The target is a peptidoglycan-binding domain-containing protein from Alteromonadales.

Target sequence: MPAMKLIQSVGIGGVNKPDDVKAVQTALNSLLSLIVPTRKLTVDGRLGSRPENSKTVAAIKLFQSKVVNMVRPDGKIDPNGRTHRKINEKLASAAV

Starting binder: MSKKEILLELYDEVLEMMEEYLEEMKESGESEEDISDLSTFVSFLKDTFEEELESIEEYDSEEDLDDAFDFLLFQLENFEDYKEKVKNR

Predicted structure:
Amino acid sequence: MPAMKLIQSVGIGGVNKPDDVKAVQTALNSLLSLIVPTRKLTVDGRLGSRPENSKTVAAIKLFQSKVVNMVRPDGKIDPNGRTHRKINEKLASAAV
Amino acid sequence: MSKKEILLELYDEVLEMMEEYLEEMKESGESEEDISDLSTFVSFLKDTFEEELESIEEYDSEEDLDDAFDFLLFQLENFEDYKEKVKNR
Repeated sequence: MPAMKLIQSVGIGGVNKPDDVKAVQTALNSLLSLIVPTRKLTVDGRLGSRPENSKTVAAIKLFQSKVVNMVRPDGKIDPNGRTHRKINEKLASAAV
Repeated sequence: MSKKEILLELYDEVLEMMEEYLEEMKESGESEEDISDLSTFVSFLKDTFEEELESIEEYDSEEDLDDAFDFLLFQLENFEDYKEKVKNR
């Protein structure tokens, strides 16, 4: 899989540009086996009305816990931050 | 009951159901990996529902409540999918 590109932050307190949110949703959908249990996310570029009931934020936090090994997942992906780099690491491994 | 009151009741019931299943997994000797996967998921749901409870007084539109129910349904579907995966291993 090609690397996920982020222009600005996604998640709780993020800038949440629609194209960035779609990129995160698409990337996490390629990594669903790493964040069991979770269903495929709708790639709609939206987090919903509130971050605490966002399916995308929940998937980010689960990735941060299980794959990044964050003790206190913050539900936010900063460009070139820990979560962003780990996502791209796993996308490179999952793809060929 | 109001949608808000129904949502609050469902949070408690869903968490109780998931925790009961987790305890059944531990008692039946399921793998530590499978138990850890569900335990992590339930822990995040507990934290998420606590955040929703703190914000629920601000939920004053139909969209807020619809999104909360949709989120709960999504997590129930995740739980059901998880149970089927474990049963089919």

Every structure and binding outcome here was predicted by computation, and none was measured.

## Design 1: p.Phe71Ala/p.Tyr82Leu

In the binder's third helix, Phe71 lay against target Asn53, Ser54, Lys55 and Ala58, and Tyr82 against target Val36 and Pro37. Predicted affinity fell. Ala71 reached only Asn53 and Leu82 only Pro37, so the smaller side chains probably buried too little surface.

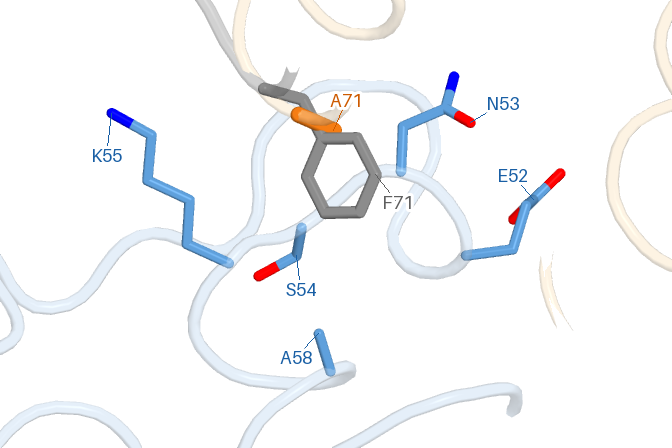
The p.Phe71Ala change near target Asn53, Ser54, Lys55 and Ala58, with the old side chain gray, the new one orange and the target blue. Only one of the repeated predictions is pictured each time, with dashes for its possible hydrogen bonds; the text goes by what most predictions agree on, which may be fewer bonds.

## Design 2: p.Asp67Ser/p.Asn78Leu

Binder Asp67 hydrogen-bonded to target Ser49, while Asn78 rested on target Pro37, Thr38 and Arg39 and bonded to the Arg39 backbone. The predicted effect was strongly negative, and no reliable complex emerged. Leucine's side chain cannot hydrogen-bond and serine has less reach than aspartate; either could have mattered.

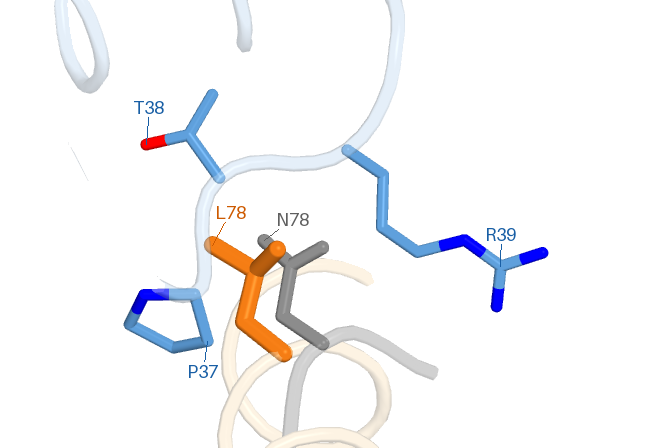
The p.Asn78Leu change beside target Pro37, Thr38 and Arg39.

## Design 3: p.Tyr82Trp

Binder Tyr82 covered target Val36 and Pro37. With tryptophan there, predicted affinity rose, making this the baseline. Trp82 touched only Pro37, while binder Asp37 picked up target Val36 and binder Phe44 gained target Ala58. The broader ring may suit the proline better, though contacts were lost elsewhere too.

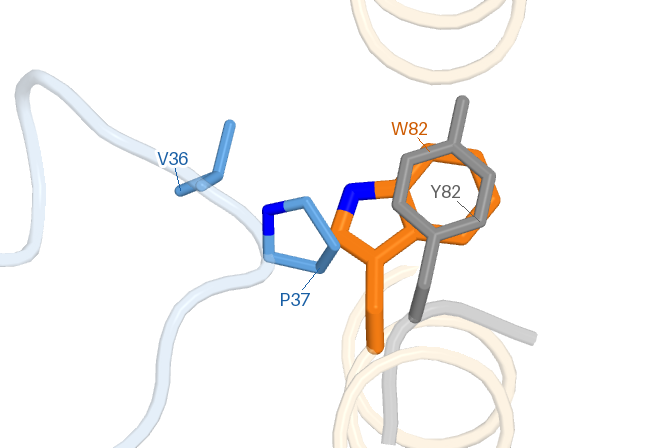
The p.Tyr82Trp change beside target Val36 and Pro37.

## Design 4: p.Phe41Asn/p.Ala68Val/p.Asp70Lys

Phe41, in the binder's second helix, met target Pro37; Ala68 grazed target Asn53, and Asp70 formed a salt bridge with target Lys55. This was expected to be a much weaker binder, with no dependable pose. Facing lysine with lysine and removing a hydrophobic ring were both plausible causes.

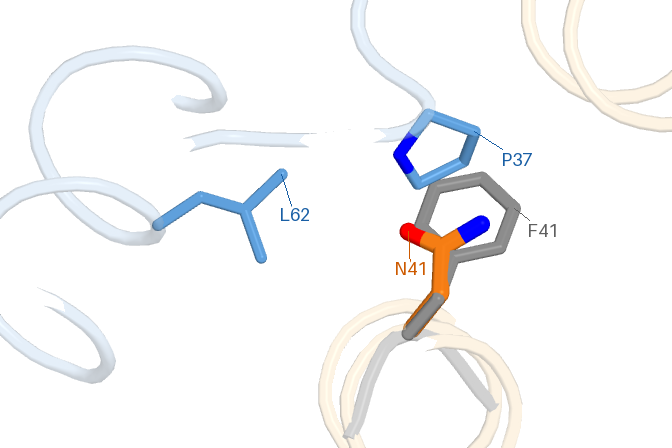
The p.Phe41Asn change, overlaid on the earlier pose, with target Pro37 and Leu62.

## Design 5: p.Asn78Val/p.Asp81Glu

Binder Asn78 hydrogen-bonded to the backbone of target Arg39, and Asp81 paired with that arginine's charge. Predicted affinity fell sharply. Glu81 preserved the salt bridge, whereas Val78 kept the packing but lost the hydrogen bond, making valine the likelier culprit. Binder Ser55 and Tyr59 also lost their bonds to target Glu52.

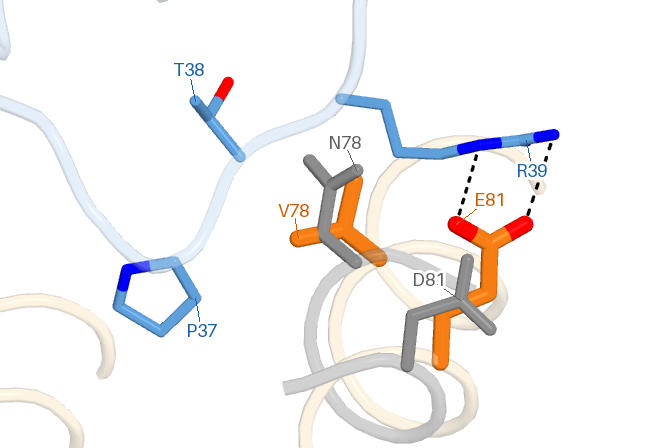
The p.Asn78Val/p.Asp81Glu changes against target Pro37, Thr38 and Arg39.

## Design 6: p.Phe44Met

Binder Phe44 sat on a target helix, across Ala58, Lys61 and Leu62. The predicted effect was negative. Met44 missed Leu62, and the hydrogen bonds to target Glu52 disappeared, suggesting that in this setting the flexible side chain seated the binder less well.

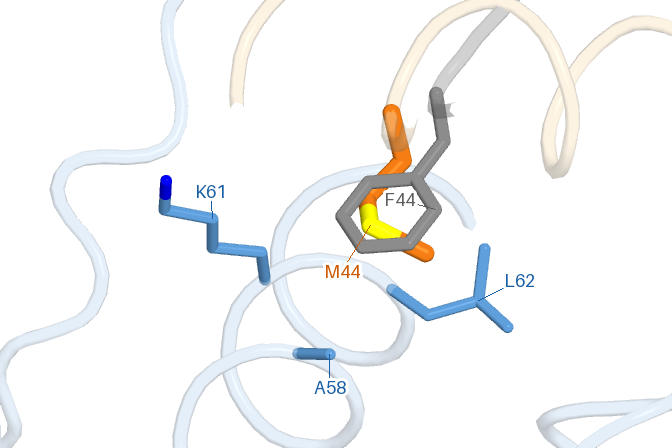
The p.Phe44Met change against target Ala58, Lys61 and Leu62.

## Design 7: p.Glu51Asn/p.Glu58Lys/p.Ala68Ile

Binder Glu51 touched target Glu52 and paired with target Lys61, Glu58 made a backbone hydrogen bond with target Arg50, and Ala68 brushed target Asn53. Predicted affinity fell steeply, leaving the placement uncertain. Removing two acids near basic target residues may have been costly, as may the bulk of isoleucine.

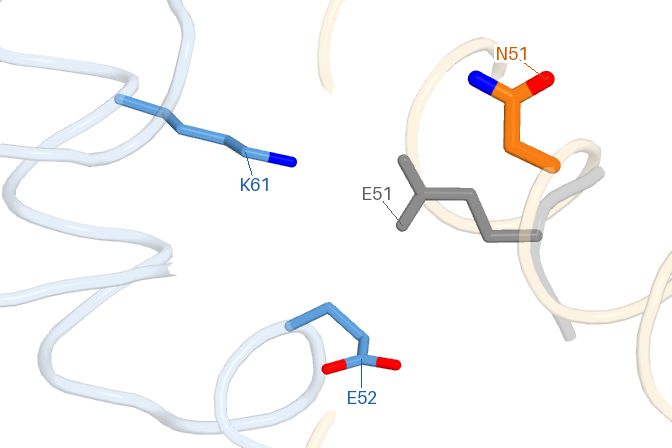
The p.Glu51Asn change near target Glu52 and Lys61.

## Design 8: p.Glu51Asp/p.Phe74Tyr/p.Asp81Glu

Binder Glu51 and Asp81 formed salt bridges with target Lys61 and Arg39, respectively, and Phe74 lay against target Arg39 and Lys55. The result was expected to be a stronger binder and became the baseline, joining these changes to Trp82. Both salt bridges survived, Asp51 no longer touched the like-charged target Glu52, and Tyr74 added a hydrogen bond to the Arg39 backbone. A hydroxyl that bonds without sacrificing ring packing was an attractive explanation, but it was not tested alone.

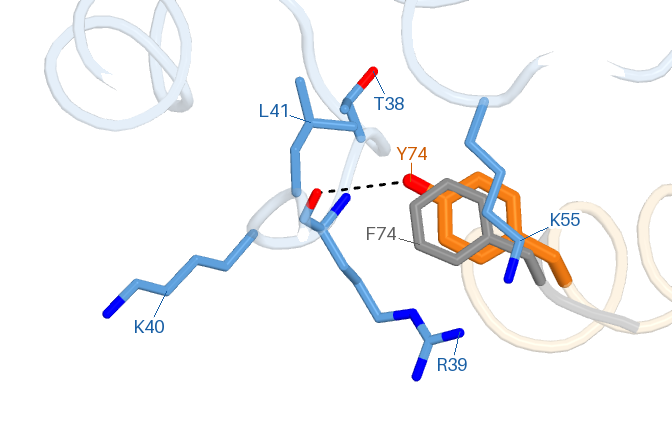
The p.Phe74Tyr change among target Thr38, Arg39, Lys40, Leu41 and Lys55.

## Design 9: p.Thr48Ser/p.Asn78Val

Binder Thr48 scarcely reached target Glu52, while Asn78 contacted target Pro37 and hydrogen-bonded to target Arg39. The predicted effect was heavily negative, without a trustworthy pose. Since Thr48 made so little contact, suspicion again fell on losing the asparagine.

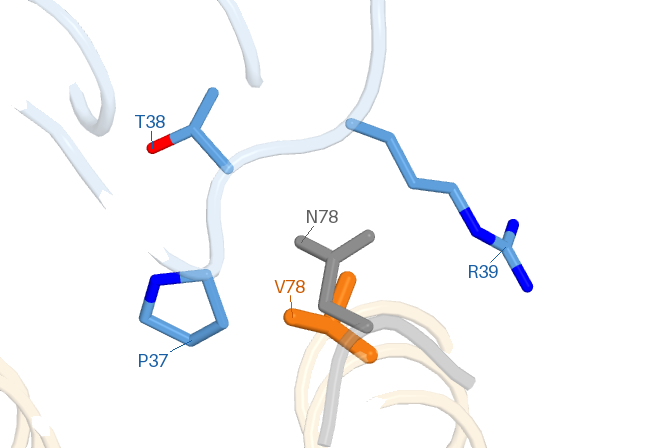
The p.Asn78Val change near target Pro37, Thr38 and Arg39.

## Design 10: p.Phe41Ile/p.Glu52Arg/p.Tyr74Leu

Binder Phe41 rested on target Pro37, the binder's Glu52 sat close to the target's Glu52, and Tyr74 engaged target Arg39 and Lys55. Predicted affinity fell a long way, and the complex could not be placed reliably. Any relief of charge repulsion may have been outweighed by losing two rings and the tyrosine's hydrogen bond.

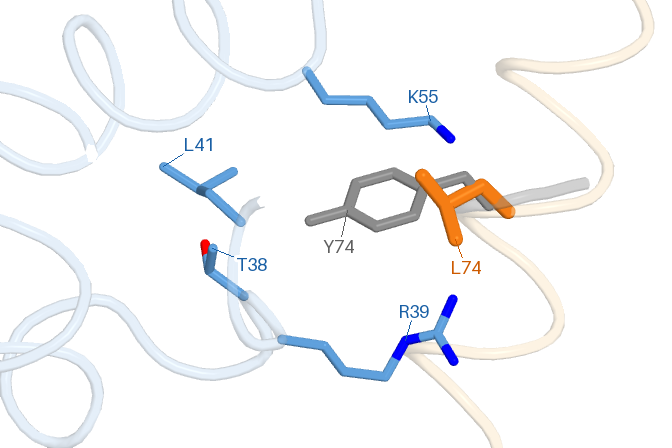
The p.Tyr74Leu change, overlaid on the earlier pose, with target Thr38, Arg39, Leu41 and Lys55.

## Design 11: p.Asp37Glu/p.Asp64Asn/p.Asp67Gly

Binder Asp37 paired with target Lys66 and Asp64 with target Arg50, while Asp67 only skimmed target Asn53. A far weaker binder was expected, with no convincing pose. Asparagine gave up the charge facing Arg50, and glycine may have loosened the third helix.

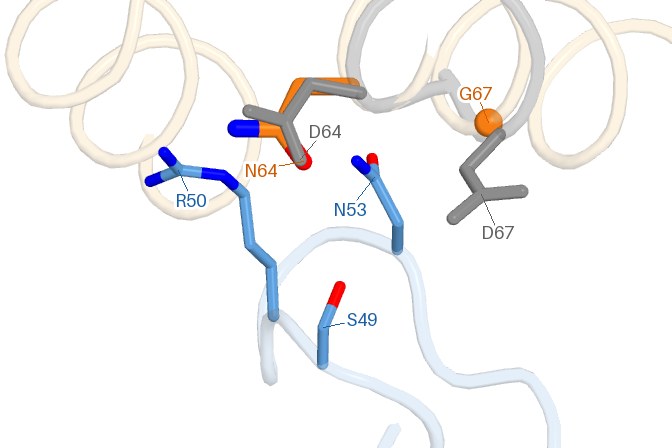
The p.Asp64Asn/p.Asp67Gly changes, overlaid on the earlier pose, with target Ser49, Arg50 and Asn53.

## Design 12: p.Phe44Tyr/p.Asp64Tyr/p.Ala68Asn

Binder Phe44 covered target Ala58, Lys61 and Leu62, Asp64 paired with target Arg50, and Ala68 lay just within reach of target Asn53. The predicted effect was severely negative, and the binding mode was unresolved. Removing the acid at 64 was again suspect, as was a hydroxyl on a largely hydrophobic patch.

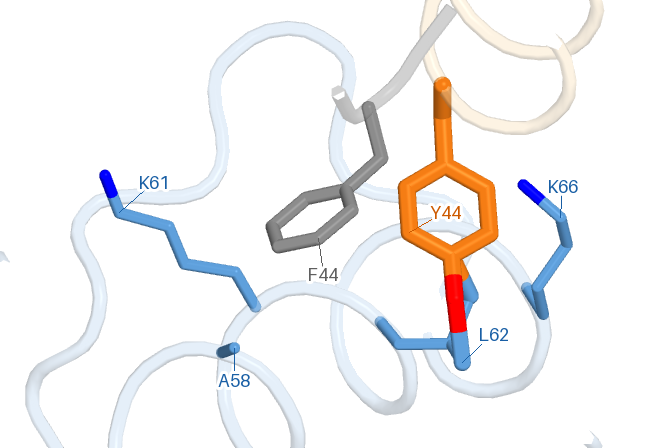
The p.Phe44Tyr change near target Ala58, Lys61, Leu62 and Lys66.

## Design 13: p.Phe41Trp/p.Asn78Val

Binder Phe41 and Asn78 both touched target Pro37, and Asn78 also bonded to target Arg39. Predicted affinity fell drastically, with no credible complex. Tryptophan might have crowded the proline, but Val78 had already accompanied two large losses.

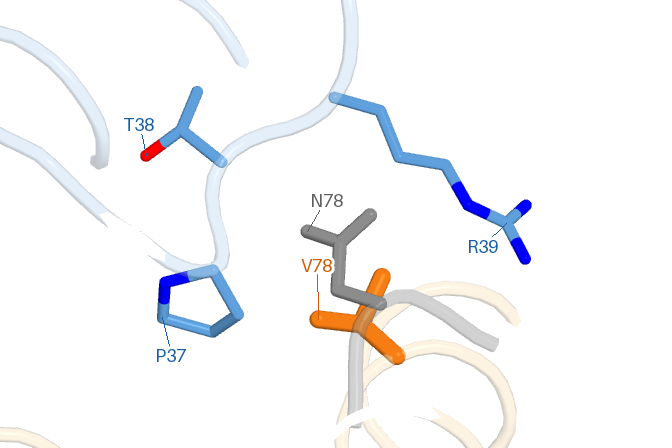
The p.Asn78Val change with target Pro37, Thr38 and Arg39.

## Design 14: p.Ser55Arg/p.Tyr59Glu

Binder Ser55 and the loop residue Tyr59 both hydrogen-bonded to target Glu52, with the tyrosine also lying on target Arg50. This was expected to be a much weaker binder, and its pose was uncertain. Each new charge could have met a like charge on that target loop, and the ring packing was gone.

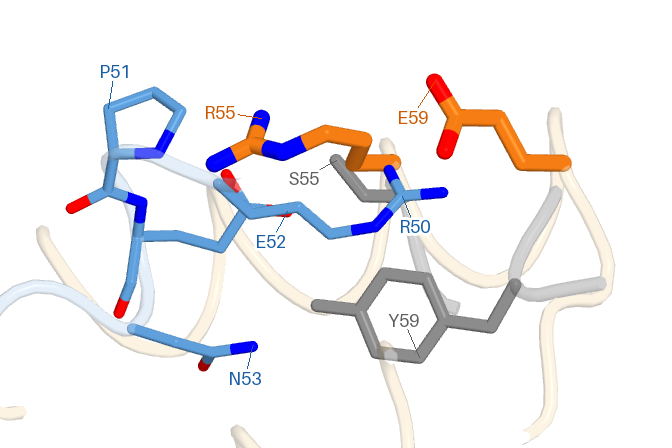
The p.Ser55Arg/p.Tyr59Glu changes, overlaid on the earlier pose, with target Arg50, Pro51, Glu52 and Asn53.

## Design 15: p.Thr40Ile/p.Phe44Met

Binder Thr40 leaned on target Lys66, one helical turn from Phe44 on target Ala58, Lys61 and Leu62. Predicted affinity rose, and both changes entered the baseline. Ile40 stayed on Lys66, Met44 reached all three of phenylalanine's partners, and binder Glu58 gained a salt bridge to target Arg50. Methionine had missed Leu62 in design 6, so its value apparently depended on its surroundings. Isoleucine may have helped by covering the lysine's hydrocarbon stem, but the changes from design 8 were now present too.

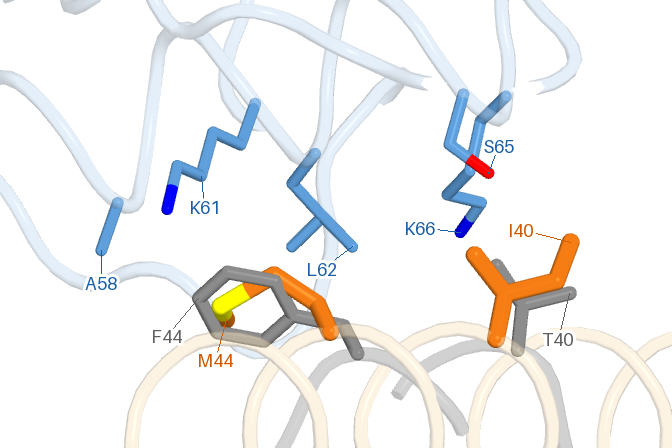
The p.Thr40Ile/p.Phe44Met changes along target Ala58, Lys61, Leu62, Ser65 and Lys66.

## Design 16: p.Leu10Phe/p.Phe41Tyr/p.Asp67Glu

Leu10, in the binder's first helix, had no stable target contact; Phe41 touched target Pro37 and Leu62, and Asp67 hydrogen-bonded to target Ser49. The predicted effect was positive, and all three changes were kept. Phe10 remained off the interface and Tyr41 retained both partners. Glu67 bonded to target Ser49 and the backbones of Ser49 and Arg50 while contacting Gly48 and Asn53, and binder Asp47 gained a salt bridge to target Lys61. Glutamate's extra reach was the likeliest benefit, though it was not isolated.

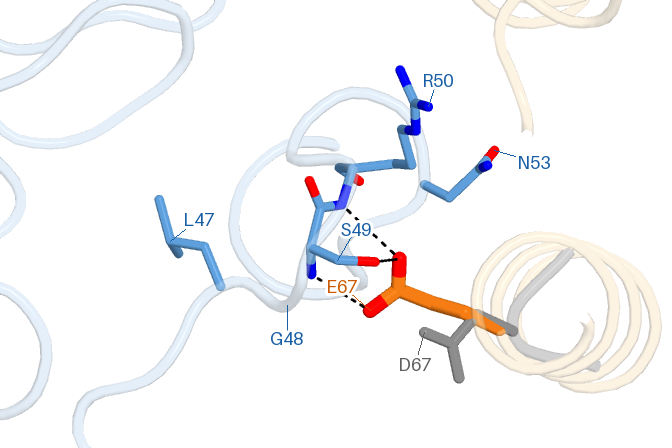
The p.Asp67Glu change beside target Leu47, Gly48, Ser49, Arg50 and Asn53.

## What the predictions favor

Design 16 was the best overall, expected to be a far stronger binder than the start, with a confidently modelled interface.

Final binder: MSKKEILLEFYDEVLEMMEEYLEEMKESGESEEDISDLSIYVSMLKDTFEDELESIEEYDSEEDLDEAFDFLLYQLENFEEWKEKVKNR

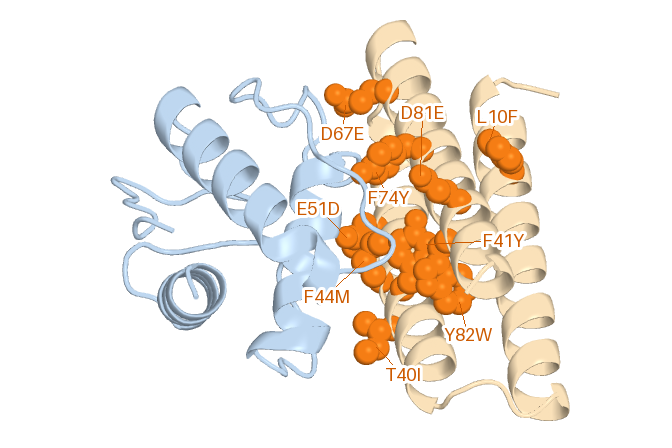
The final complex, with the target pale blue, the binder pale orange and side chains differing from the start as orange spheres.

The predictions favored binder acids facing the target's basic residues: Asp37 for Lys66, Asp47 and Asp51 for Lys61, Asp64 for Arg50, Asp70 for Lys55, and Glu77 and Glu81 for Arg39. Among these, the best design placed binder rings at 41 and 82 on target Pro37, at 59 on target Arg50, and at 71 and 74 around target Lys55. Hydrophobic Ile40 and Met44 covered the target helix, although methionine was favorable only in combination. Binder Glu67, Tyr74 and Asn78 supplied hydrogen bonds to the target's loops, as did Ser55.

The changes to avoid were replacing binder Asn78 with a hydrophobic residue, neutralizing or reversing the acids that face basic residues, trading interface rings at 41, 59, 71, 74 or 82 for nonaromatic side chains, and enlarging Ala68. Each was tried only alongside other changes, so these cautions remained inferences.